Editing a nanobody against dynein light chain Tctex-type 1

The target was dynein light chain Tctex-type 1 from Spirurina: MMSDTYPVENSASHLVPLSQEVQTISKEALDNIIGNSPYWHVTTNQWSQQAVETITTNLVKLNKPYKYIVTCVIMQTNTGAGLSVSSTCYWDKATDLSFTVRWENKAVVTIVNVFAVAI

The starting nanobody, numbered sequentially like the target, was: QVQLVESGGGSVQAGGSLRLSCVASGDTSNIDVAGWFRQAPGKEREGVAALEVQTGTTYYADSVKGRFTVSLDNAKNTVYLQMNSLKPEDTALYYCAAQVLTRDSDGSPKTKFYWGQGTQVTVSA

Nothing here was measured; all structures and binding effects are computational predictions.

Taken on its own, T111V appeared to disfavor predicted binding. In the binder's CDR3, Thr111 had made a backbone-to-backbone hydrogen bond with target Asn32, and had both packed against target Ile33 and hydrogen-bonded to its backbone. Valine, similar in shape but without a hydroxyl, lost only that last bond, which probably explains the setback.

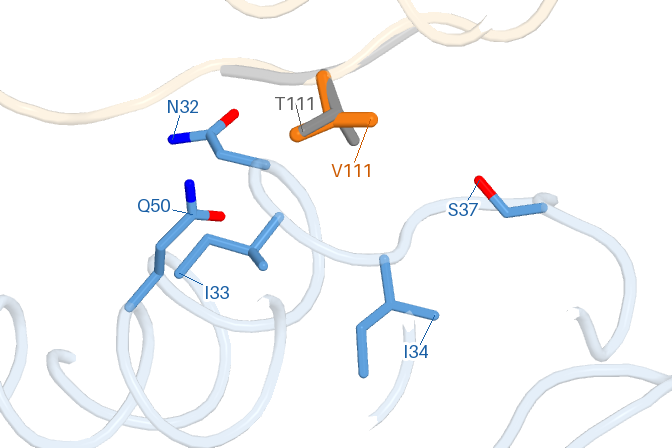
T111V near target Asn32, Ile33 and Gln50, with the old side chain gray, the new one orange and target residues blue. In every panel, a dashed line is a polar contact in that particular model; some don't hold up in repeat predictions, and the text doesn't count them.

The V33P+E52F+T111A mutant was predicted to bind far less tightly than the current lead, still the starting design. Val33 in CDR1 had rested against target Trp40, Val42 and Thr43, and Glu52 in CDR2 against Val42. The mutant could not be placed reliably, so its contacts and the edit responsible were unknown.

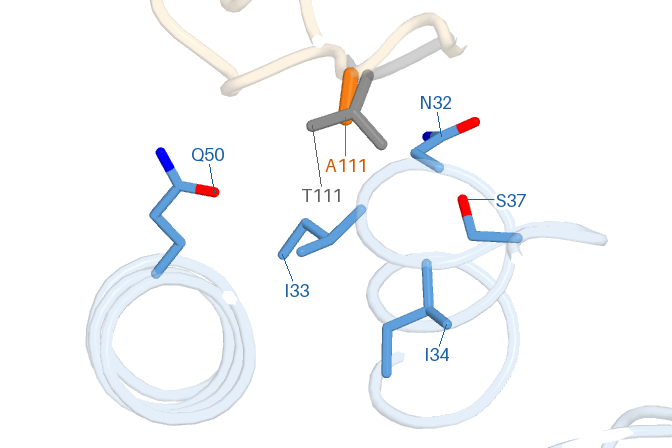
T111A beside target Asn32, Ile33 and Gln50.

D106Q+F113Y, both in CDR3, rendered the modelled binder much less potent, again without a dependable pose. Asp106 had only grazed target Lys61, while Phe113 lay against target Ser37, Pro38 and Trp40. An added hydroxyl may fit poorly there, but it was not tested alone.

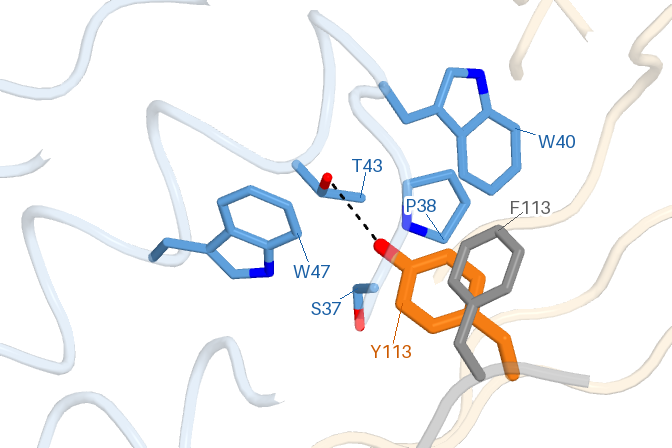
F113Y with target Ser37, Pro38 and Trp40.

With E52I+D106S+K112D, predicted affinity increased, and this mutant became the current lead. Ile52 packed on target Val42 as glutamate had, plausibly giving that greasy side chain a better partner than a charged one. Ser106 gave up the faint touch on target Lys61, and CDR3 position 112 had no lasting contact before or after. No edit could be credited separately.

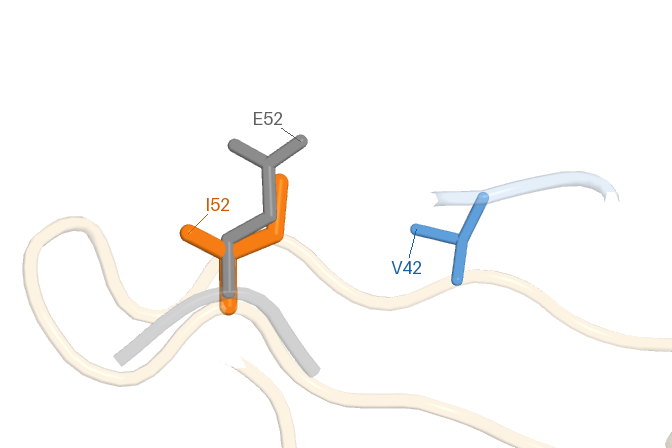
E52I next to target Val42.

Taken together, G35T+L101D appeared to disfavor binding strongly in the prediction. Gly35 in CDR1 had brushed target Trp40, and Leu101 in CDR3 had brushed target Gln46 and Gln50. Added bulk at the first or charge at the second might have been the problem, but no trustworthy pose emerged to show it.

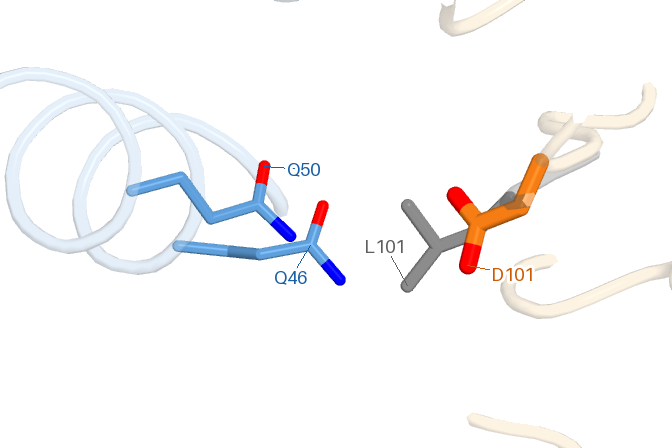
L101D laid onto the earlier design's pose, near target Gln46 and Gln50.

The V100T+S108N mutant, edited twice in CDR3, was expected to bind more tightly than the current lead and replaced it. Ser108 had hardly reached target Thr54. The longer asparagine packed against it and hydrogen-bonded to target Asn58, and the binder's Pro109 also gained contact with Thr54. Position 100 made no steady contact either way, so Asn108 was the likelier contributor, though it was never isolated.

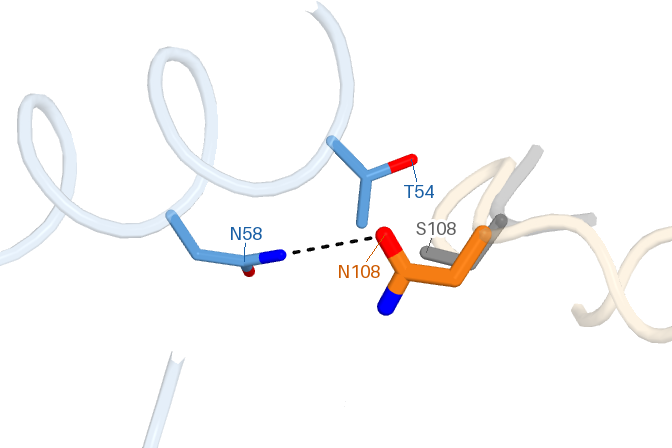
S108N with target Thr54 and Asn58.

P109L left the binder far less potent in the prediction. This CDR3 proline had nestled against target Ile33, Gln50 and Thr54, whereas leucine kept only Gln50. The binder's Asp32 and Gln99 also lost their hydrogen bonds to target Gln46, although Gln99 picked up packing on target Thr43. Proline's rigid ring probably held the loop in a shape that supported contacts beyond its own.

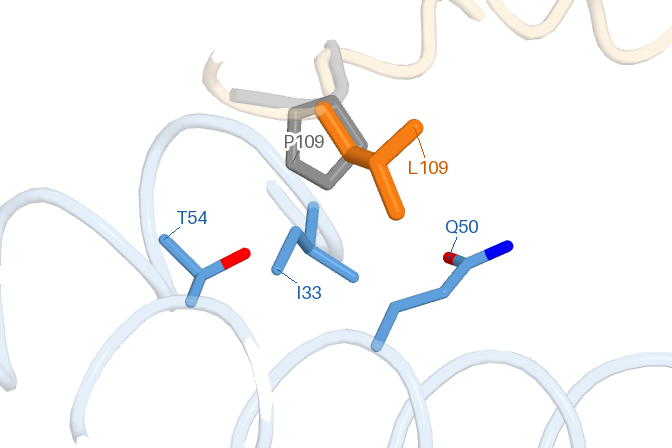
P109L among target Ile33, Gln50 and Thr54.

With Q99K+L101F, computed affinity fell sharply. Gln99 in CDR3 had hydrogen-bonded to target Gln46 and Trp47. Lysine kept the Gln46 bond and packed on Thr43 but lost Trp47, perhaps because it cannot accept a hydrogen bond as an amide can. Phe101 turned leucine's light touch on target Gln50 into real packing, yet that did not rescue the pair.

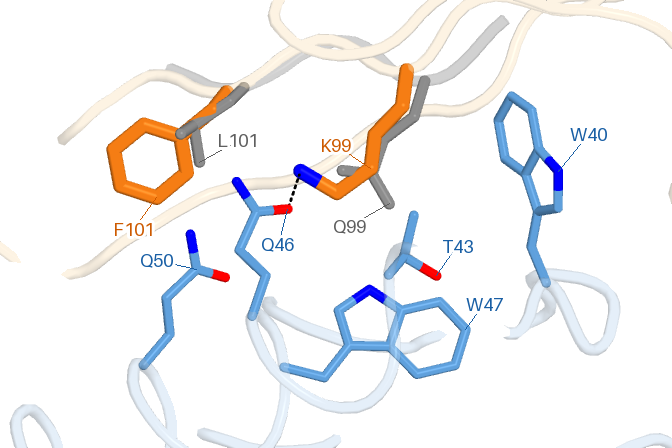
Q99K+L101F near target Thr43, Gln46, Trp47 and Gln50.

As a set, D32S+A50L+Y59Q appeared to weaken predicted binding greatly. Ser32 in CDR1 lost aspartate's hydrogen bond to target Gln46. In CDR2, Leu50 retained alanine's contacts with target Trp40 and Val42, while Gln59 traded tyrosine's packing on Val42 for a bond to its backbone and packing on Trp40. Meanwhile the binder's Val33 and Phe113 came off Trp40, and Gln99 lost its bond to target Trp47, suggesting that the binder's seating had shifted.

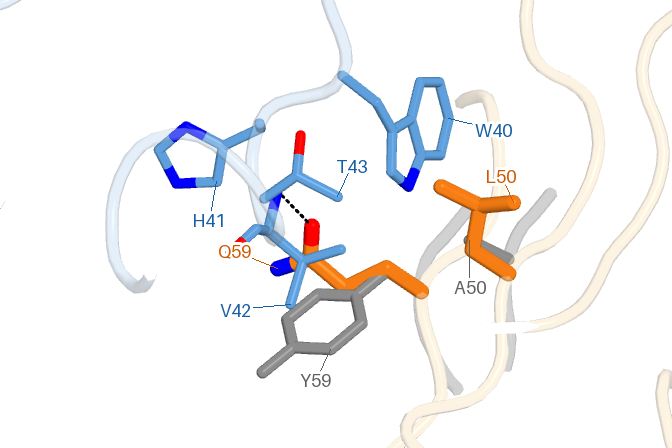
A50L+Y59Q beside target Trp40 and Val42.

The N30S mutant was predicted to bind about as well as the current lead, which stayed in place. Neither side chain at this CDR1 position held a steady contact with the target, consistent with the lack of effect.

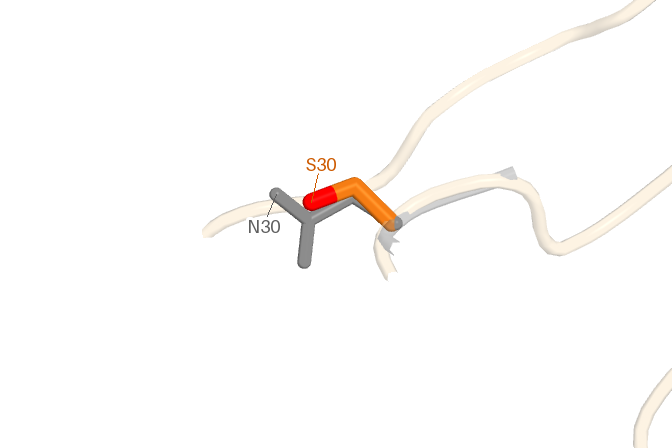
N30S, with no target residue close enough to draw.

G35Q+T111S made the modelled binder much less potent. Ser111 preserved threonine's contacts with target Asn32 and Ile33. Gln35 only skimmed target Trp40 and Thr43, while the binder's Val33 lost both those residues and Ile52 lost target Val42. That pattern pointed toward crowding at position 35, without proving it.

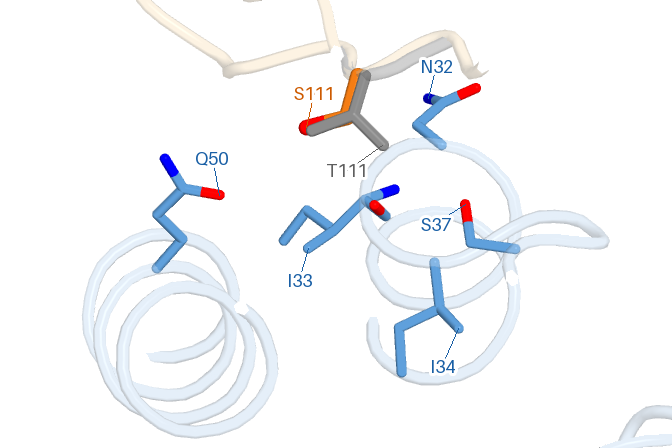
T111S near target Asn32 and Ile33.

With G35I+L101F+F113P, expected affinity dropped steeply, and the complex had no reliable pose. The edits added bulk at two lightly touching positions and removed the aromatic ring that had covered target Ser37, Pro38 and Trp40. Their effects could not be separated.

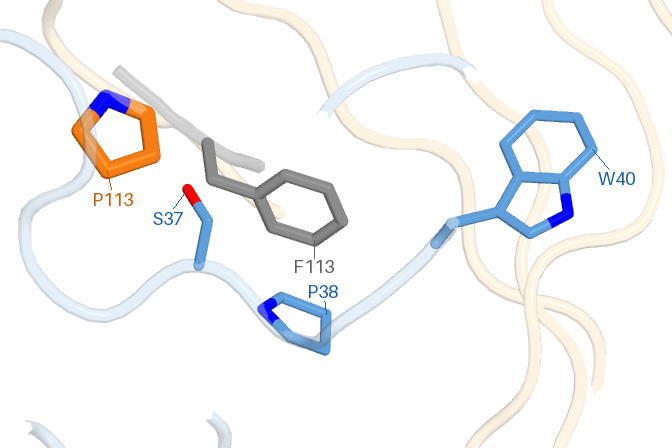
F113P with target Ser37, Pro38 and Trp40.

On its own, T111N appeared to favor predicted binding, and it joined the current lead. Asparagine kept all of threonine's contacts with target Asn32 and Ile33 and added a hydrogen bond to target Gln50. Its amide seemingly supplied the polar group that valine had lacked, with enough reach for another partner.

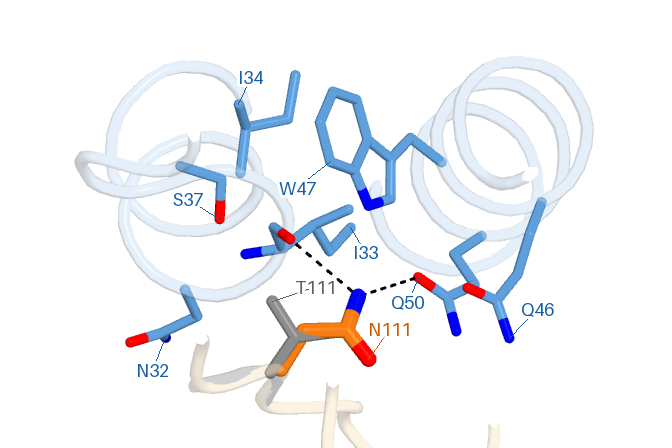
T111N among target Asn32, Ile33 and Gln50.

The G35S+A97M mutant was predicted to bind far less tightly than the current lead. Ser35 packed on target Trp40, but Met97 in CDR3 lost alanine's slight contact with it. The binder's Ser106 gained a backbone hydrogen bond to target Lys61, and Phe113 reached target Trp47. However, binder Val33 again left Trp40 and Thr43, and Ile52 left Val42, as though the larger residues had displaced that patch.

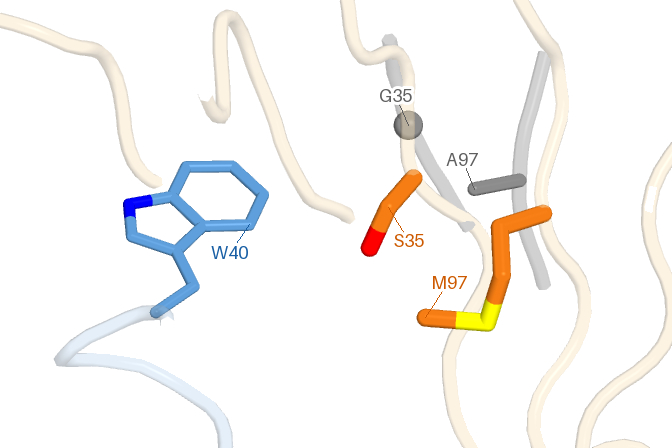
G35S+A97M around target Trp40.

I52L+Y59K+F113W rendered the binder far less potent in the prediction. Leu52 and Lys59 still packed on target Val42, and Trp113 still covered target Ser37, Pro38 and Trp40. With the same partners before and after, the contacts did not explain the decline.

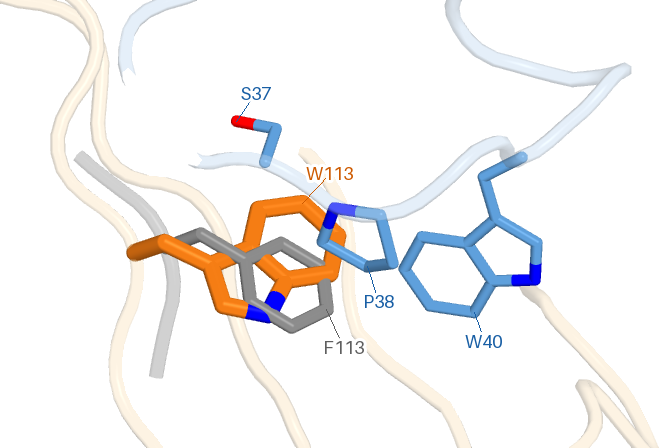
F113W beside target Ser37, Pro38 and Trp40.

With A97W, predicted affinity decreased. Tryptophan packed on target Trp40 and Thr43, where alanine had only grazed Trp40. The binder's Phe113 gained target Ile34 and Trp47 but lost Pro38, while binder Val33 lost Trp40 and Ile52 lost Val42. The large ring seemed to make its contacts at the expense of existing ones.

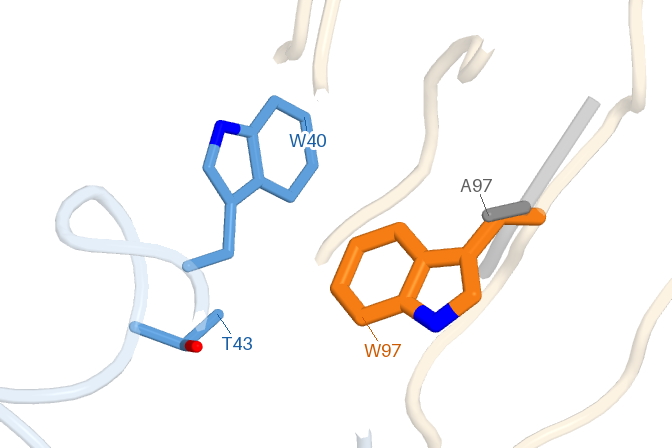
A97W against target Trp40 and Thr43.

The best design overall carried E52I+V100T+D106S+S108N+T111N+K112D. It was predicted to bind far better than the start, with a confidently modelled interface.

Its sequence was: QVQLVESGGGSVQAGGSLRLSCVASGDTSNIDVAGWFRQAPGKEREGVAALIVQTGTTYYADSVKGRFTVSLDNAKNTVYLQMNSLKPEDTALYYCAAQTLTRDSSGNPKNDFYWGQGTQVTVSA

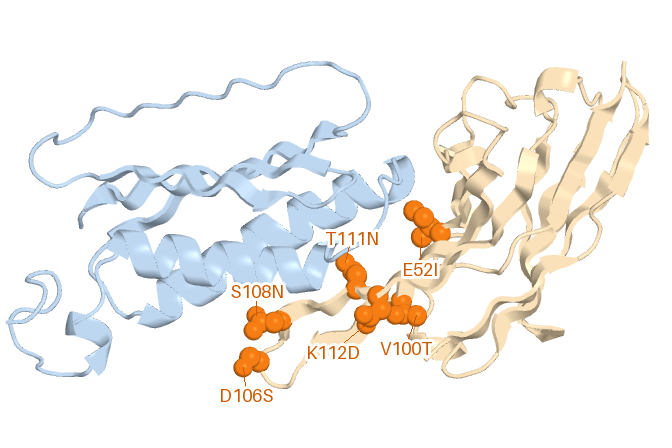
The final complex, with the target pale blue, the binder pale orange and side chains that differ from the start as orange spheres.

The predictions favor a close, largely nonpolar fit over target Pro38, Trp40 and Val42. On the binder, aromatic Phe113 and framework Phe37 and Trp115 covered Pro38, while Val33, Ala50, Ile52 and Tyr59 spread across Trp40 and Val42. Small residues look preferable at binder positions 35 and 97: every mutant enlarging either fared worse, though only A97W was tested alone.

Along the target's helices, the predictions favor well-placed polar groups: binder Asp32 and Gln99 for Gln46, Gln99 for Trp47, Asn108 for Asn58, and Asn111 for Gln50 and the backbone of Ile33. Binder Pro109 supplied compact packing between them, and Lys110 rested on target Asn32. They argue against swapping that proline for leucine, removing the polar group at 111, or adding bulk near target Trp40 that displaces existing contacts.